Q: What is the target?

A: It is an HK97 gp10 family phage protein from Methanobrevibacter, possibly just one domain of it.

Q: Here is the target sequence: MVKINITVDASAYKNISEKLPEIKRKGLSLTGQEMLKNLGLNSPVDHGLLRQWYFANTTPEEIEIRTPAKYAALVNDGTGIYNGGKIIKPKTGKALRFLPGKKWTGPVSKDGYVYLKHSKGQKGQHFVEKSIKQTSTKLEDIFIKVVNEVTG

And here is the starting minibinder, 72 residues long: MEEKIKEEEEEAKEIKKIIKELKKEIRKDWIEKAKKNGYPYSIDELILIPAELYAKLYLVEKEIEKLKKEMQ

Where do they meet?

A: The binder's helices lie against a largely hydrophobic helical surface that includes target Leu28, Met35, Ile132 and Phe143. A short binder strand pairs with target Ile63 and Ile65. All structures and outcomes here come from computed predictions of the interface, not from measurements. Each mutant is compared with the template, the best design so far.

Q: What do aspartate in place of Glu8, phenylalanine in place of Tyr39 and glutamate in place of Asp44 do to the interaction?

A: They are predicted to loosen it, and no reliable pose emerges. The template's Tyr39 hydrogen-bonds to target Asn76 and Asp77, while the other positions hardly engage, so the missing hydroxyl is a plausible cause.

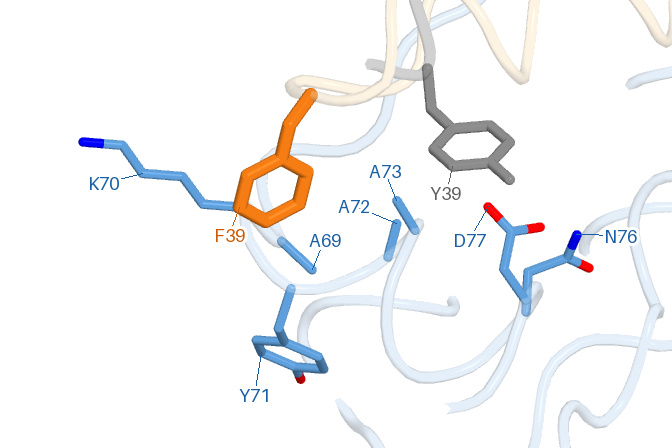
Phenylalanine in place of Tyr39, overlaid on the template's pose near target Asn76 and Asp77, with the old side chain gray, the new orange and target residues blue. Only one of the repeated predictions is pictured each time, with dashes for its possible hydrogen bonds; the text follows the consensus of the predictions, so the two can differ.

Q: What would you anticipate from arginine in place of Lys23 and lysine in place of Arg27?

A: A predicted decline, with the binder's placement uncertain. Arg27 rests against target Ile132 and Lys133 and hydrogen-bonds to Ser136. Both replacements preserve charge, so shape may matter.

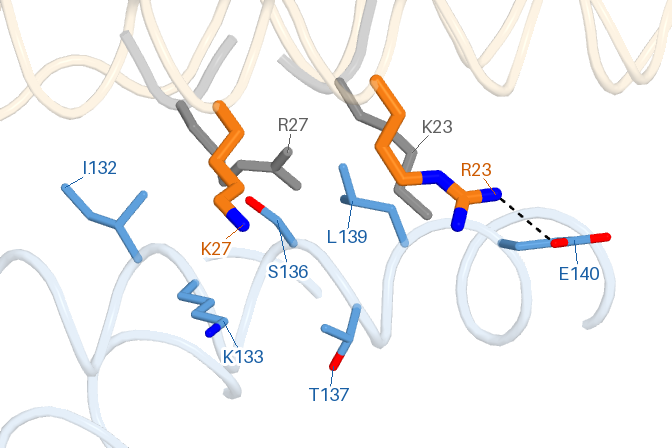
Arginine in place of Lys23 and lysine in place of Arg27, near target Lys133 and Ser136.

Q: Is the binder stronger or weaker with glutamate in place of Ile15 and valine in place of Tyr41?

A: Weaker, by prediction, and without a trustworthy pose. Tyr41 covers target Met35 and Ile132, which valine may be too short to reach. Ile15 has no lasting target contact, but a charge there could disturb the binder's fold.

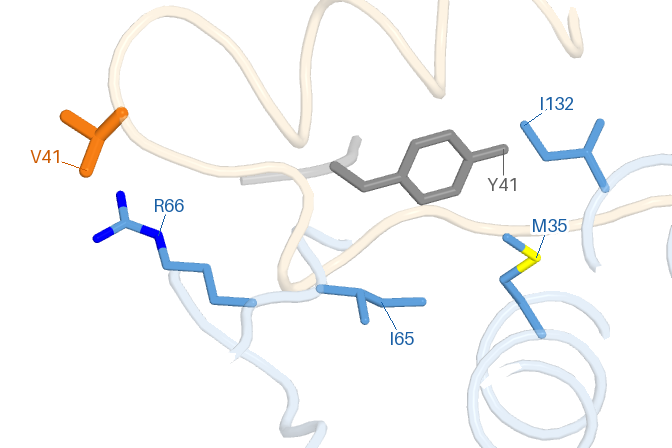
Valine in place of Tyr41, overlaid on the template's pose near target Met35 and Ile132.

Q: How do phenylalanine in place of Ser42 and aspartate in place of both Tyr54 and Val60 affect the interaction?

A: The modelled interaction loosens, leaving the new contacts unknown. Ser42 hydrogen-bonds to target Glu62, and Tyr54 lies against target Leu139, Glu140 and Phe143, an oily and acidic patch that probably suits aspartate poorly.

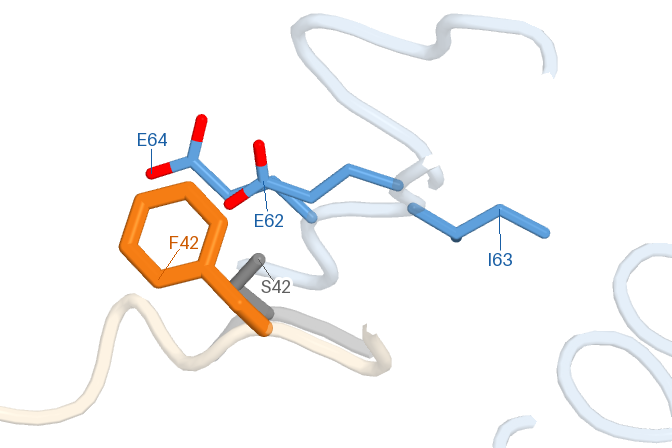
Phenylalanine in place of Ser42, near target Glu62 and Glu64.

Q: What should I expect from isoleucine in place of Tyr39?

A: A decline in predicted binding, with no dependable pose. Isoleucine cannot reproduce tyrosine's side-chain hydrogen bonding, suggesting that hydrophobicity alone is insufficient beside target Asn76 and Asp77.

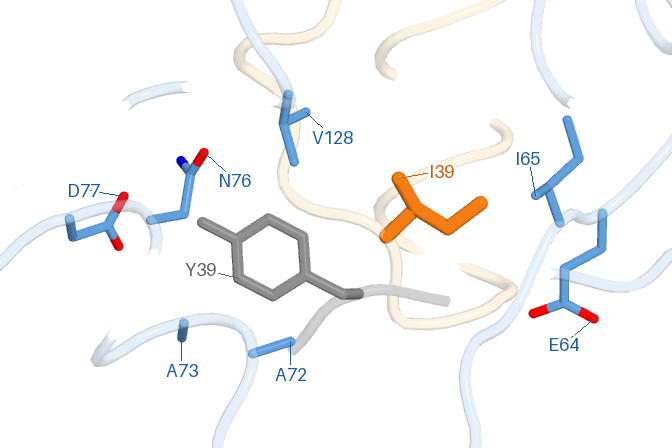
Isoleucine in place of Tyr39, overlaid on the template's pose near target Asn76 and Asp77.

Q: Stronger or weaker with alanine in place of Glu11 and leucine in place of Val60?

A: Weaker, as computed, and the pose is unresolved. Glu11 has no persistent target contact and Val60 only grazes target Val8, so the contacts don't explain this.

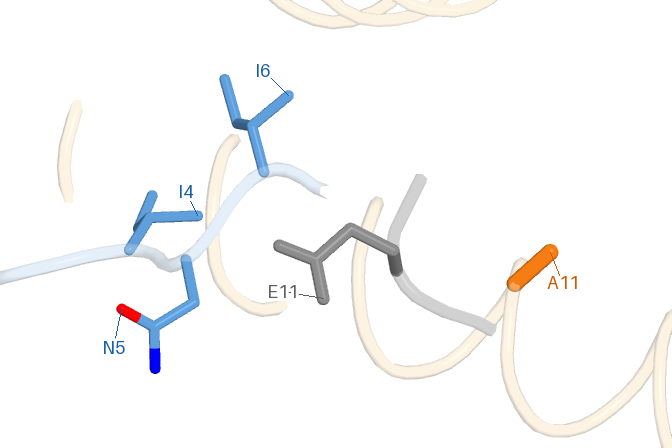
Alanine in place of Glu11, overlaid on the template's pose near target Ile4 and Ile6.

Q: What do valine in place of Ile31 and glutamine in place of Leu57 do?

A: They loosen the predicted interaction, and the binder cannot be placed reliably. Ile31 leans on target Glu129, which valine might reach less well. Leu57 has no regular target partner.

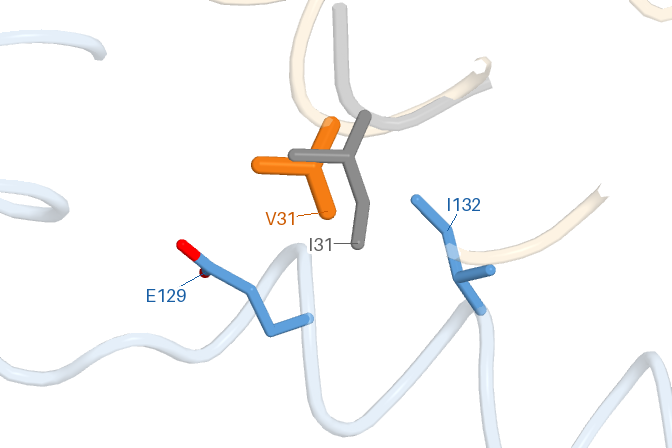
Valine in place of Ile31, near target Glu129 and Ile132.

Q: What would follow from tyrosine in place of Ile31, isoleucine in place of Glu52 and histidine in place of Leu57?

A: A computed decline. In the template, Ile31 meets target Glu129 and Glu52 meets target Leu20. Without a credible mutant pose, the cause stays open.

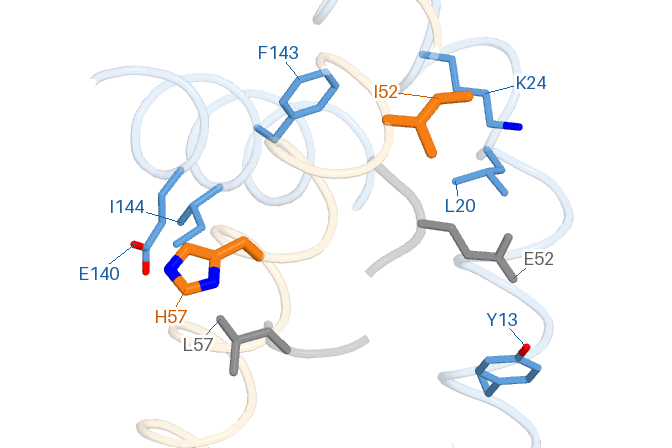
Isoleucine in place of Glu52 and histidine in place of Leu57, overlaid on the template's pose near target Leu20 and Phe143.

Q: Is binding stronger or weaker with arginine in place of Leu48, valine in place of Ala55 and phenylalanine in place of Leu57?

A: It is predicted to be weaker, with no settled pose. Leu48 sits against target Lys24 and Leu28, and Ala55 against target Ile16. Added charge or bulk may spoil that fit.

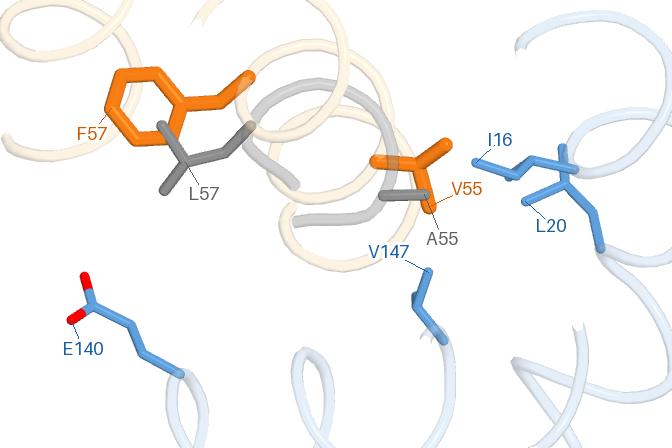
Valine in place of Ala55 and phenylalanine in place of Leu57, near target Ile16 and Val147.

Q: What happens to the interaction with glutamate in place of Arg27 and isoleucine in place of both Tyr41 and Ser42?

A: It tightens greatly in the prediction, and this mutant becomes the template. Where arginine put a positive charge beside target Lys133, Glu27 forms a salt bridge, still hydrogen-bonding to target Ser136. Ile41 keeps the backbone bond to target Ile65 and the contact with Met35, trading Ile132 for Leu39. Ile42 touches target Glu62 without serine's hydrogen bond. Charge pairing and isoleucine's preference for strands may both help, though their shares cannot be separated.

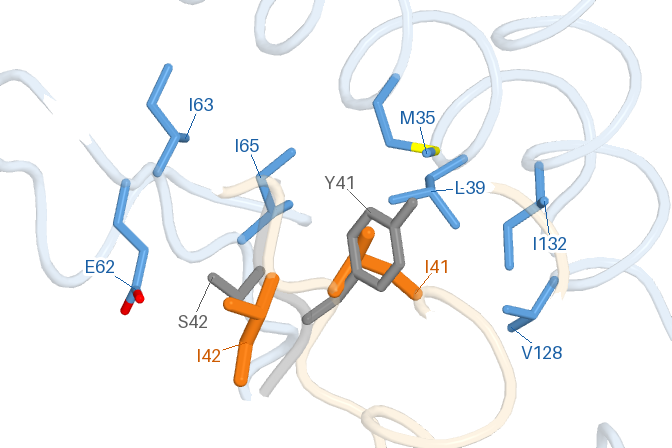
Isoleucine in place of Tyr41 and Ser42, near target Met35, Leu39 and Glu62.

Q: What do you anticipate from tyrosine in place of Glu11 and leucine in place of Glu27?

A: A predicted decline. Leu27 still touches target Ile132 and Lys133 but loses the salt bridge and hydrogen bond. That is the likelier cause, since binder position 11 remains unengaged.

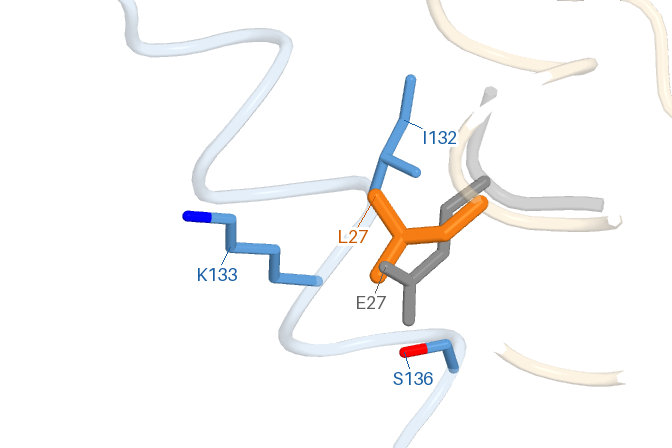
Leucine in place of Glu27, near target Lys133 and Ser136.

Q: Stronger or weaker with tyrosine in place of Glu27 and threonine in place of Asp44?

A: Far weaker, as modelled. Tyr27 also forfeits the polar links to target Lys133 and Ser136. Thr44 removes a like charge near target Glu62 but scarcely reaches it, and new packing on target Ile4 and Ile6 evidently does not compensate.

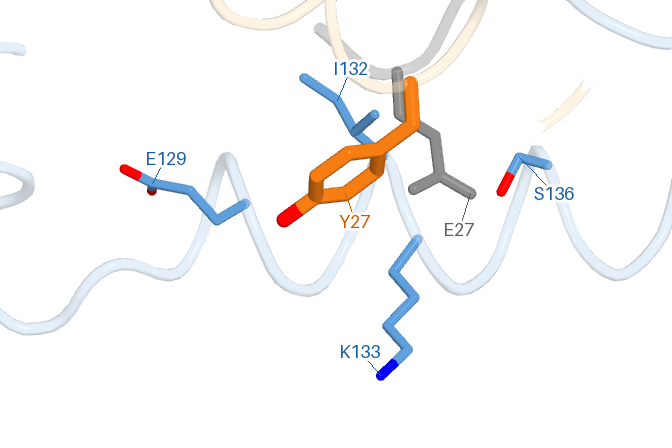
Tyrosine in place of Glu27, near target Ile132, Lys133 and Ser136.

Q: What does glycine in place of Tyr39 do to the interaction?

A: It is predicted to loosen it. The packing on target Ala73 and Val128 disappears, as do the hydrogen bonds to Asn76 and Asp77. Binder Glu27 loses its salt bridge too, suggesting that tyrosine steadies more than its own loop.

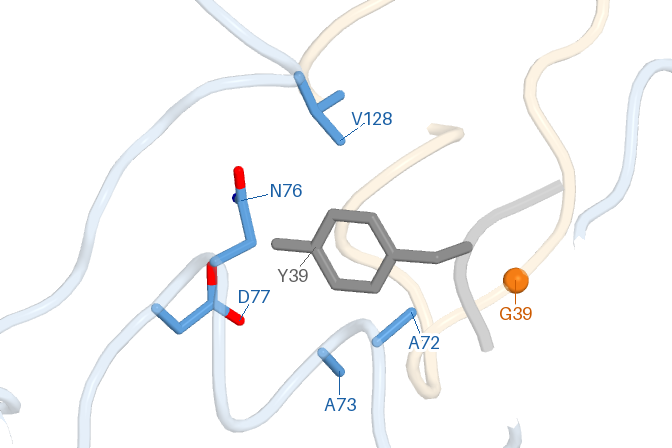
Glycine in place of Tyr39, near target Asn76, Asp77 and Val128.

Q: What would you expect from phenylalanine in place of Ile41?

A: A decline in computed binding. The backbone bond survives, but the ring gives up target Leu39 while touching Ile65 and Ile132. Isoleucine's shape seems to fit better than an aromatic ring.

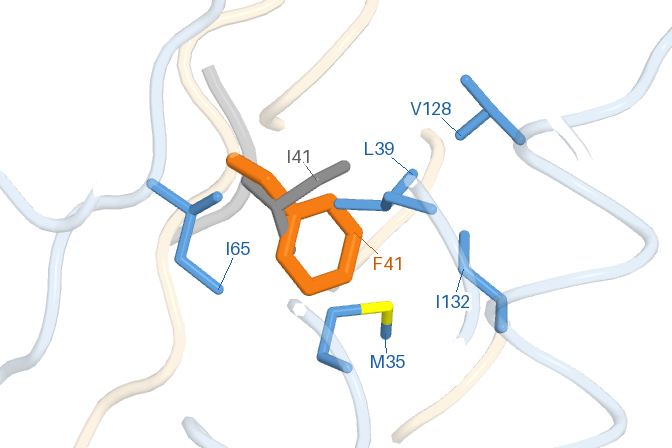
Phenylalanine in place of Ile41, near target Met35, Leu39 and Ile65.

Q: Does histidine in place of Tyr54 make a stronger binder or a weaker one?

A: A stronger one, by prediction, and it becomes the template. His54 keeps target Glu140 and Phe143 and exchanges Leu139 for Ile144. Binder Lys23 now forms a salt bridge with target Glu140, and binder Ile19 and Ile26 gain packing, although Tyr58 loses its hydrogen bond to target Asn148. The smaller ring may let the first helix approach.

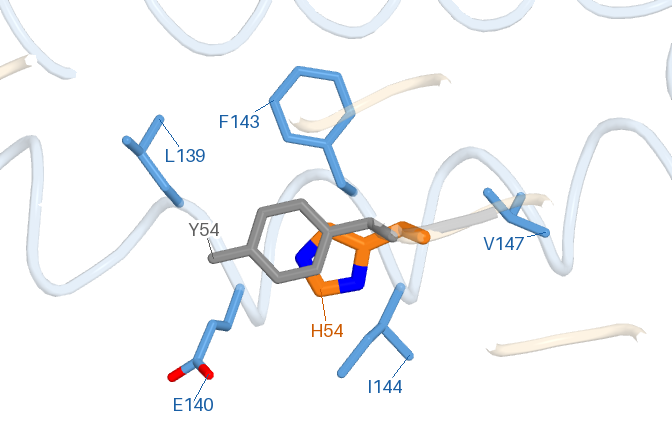
Histidine in place of Tyr54, near target Glu140, Phe143 and Ile144.

Q: How does the interaction respond to histidine in place of Ile43, leucine in place of Ala51 and tyrosine in place of His54?

A: It loosens sharply in the model. His43 loses isoleucine's snug contact with target Leu28, Thr31 and Met35 and the backbone bond to Ile63. Leu51 trades target Lys24 for Leu20, and binder Lys23 loses its salt bridge. Disrupted strand pairing probably contributes.

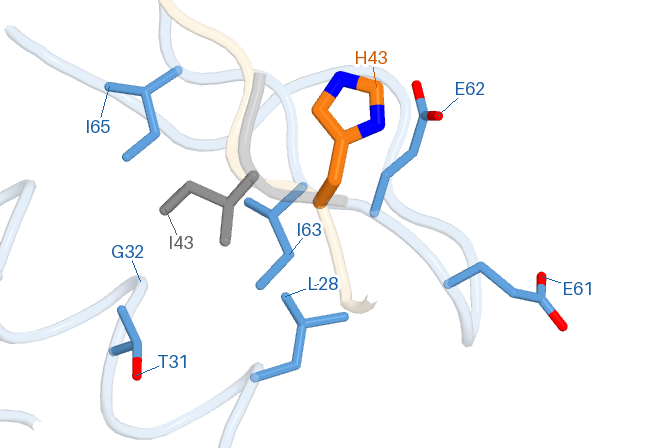
Histidine in place of Ile43, near target Leu28, Thr31 and Ile63.

Q: What outcome would leucine in place of Glu8 bring?

A: Essentially no predicted change, so the template stays. Neither side chain holds a contact with the target.

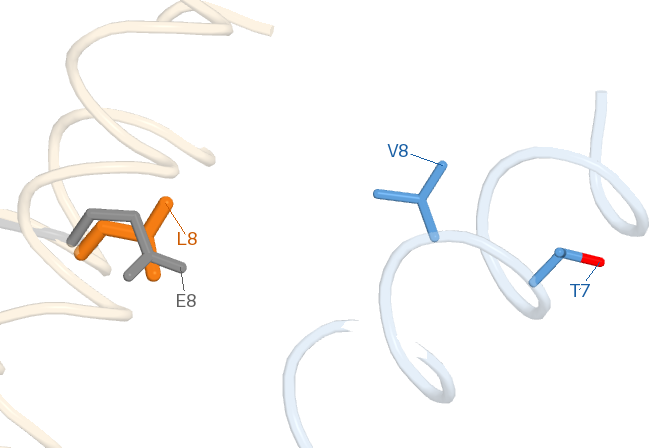
Leucine in place of Glu8, near target Thr7 and Val8.

Q: Stronger or weaker with asparagine in place of Glu8 and methionine in place of Ala51?

A: Weaker, in the prediction. Asn8 stays unengaged, while Met51 keeps target Lys24 and Phe143 and swaps Ile23 for Gly27. Binder Ile26 and Trp30 lose target Leu139, so the longer side chain may wedge the surfaces apart.

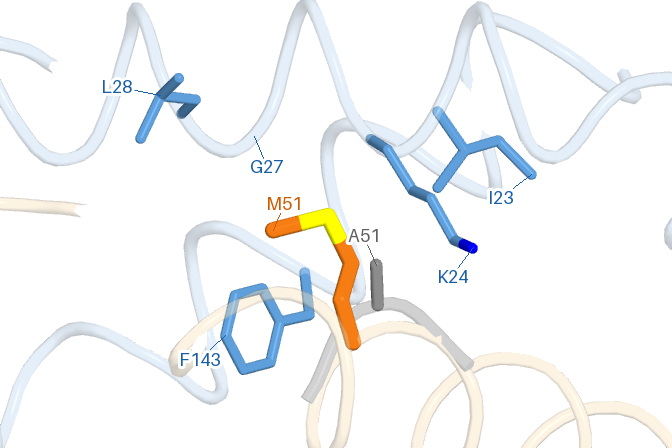
Methionine in place of Ala51, near target Lys24, Gly27 and Phe143.

Q: What do leucine in place of Trp30 and leucine in place of Pro50 do to the interaction?

A: They are predicted to tighten it, and both carry forward. Leu30 retains only target Ile132 from tryptophan's broad footprint, while Leu50 adds target Leu139 to Phe143. Removing proline may steady the binder's second helix, but neither replacement is tested alone.

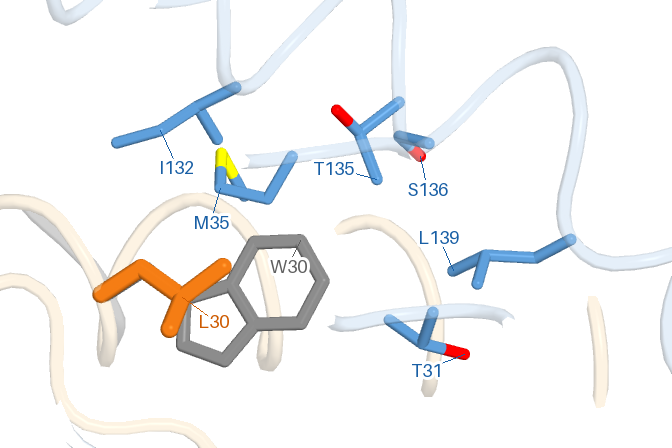
Leucine in place of Trp30, near target Met35, Ile132 and Leu139.

Q: Which design is best overall?

A: That last mutant, predicted to bind far better than the start. It carries Glu27, Leu30, Ile41, Ile42, Leu50 and His54.

Its sequence is: MEEKIKEEEEEAKEIKKIIKELKKEIEKDLIEKAKKNGYPIIIDELILILAELHAKLYLVEKEIEKLKKEMQ

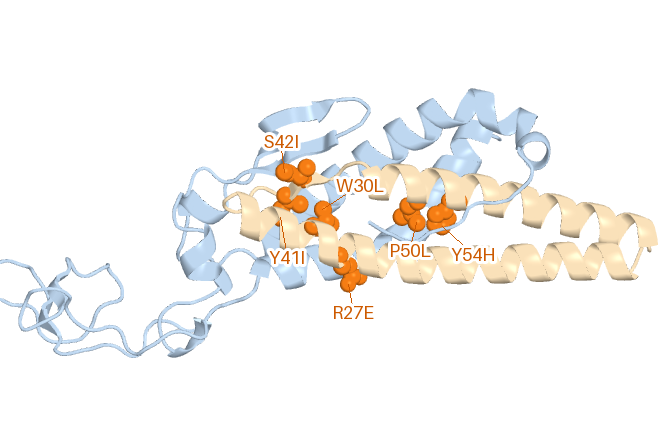
The final complex, with the target pale blue, the binder pale orange and side chains that differ from the start as orange spheres.

Q: What does this target want from a binder?

A: The predictions favor a hydrophobic strand, with binder Ile41 and Ile43 pairing with the target's backbone and covering its Met35. In the preceding loop, Tyr39 supplies both a ring and hydrogen bonds to target Asn76 and Asp77. Around target Phe143, they favor binder Leu50, a small Ala51, and histidine over tyrosine at 54. Opposite charges complete the interface: binder Glu27 with target Lys133, and likewise Lys23 with Glu140, Lys35 with Glu129 and Glu52 with Lys24.

Single replacements argue against losing binder Tyr39 or putting phenylalanine at 41. Combined ones suggest, less firmly, avoiding uncharged or positive residues at 27, histidine at 43 and bulk at 51.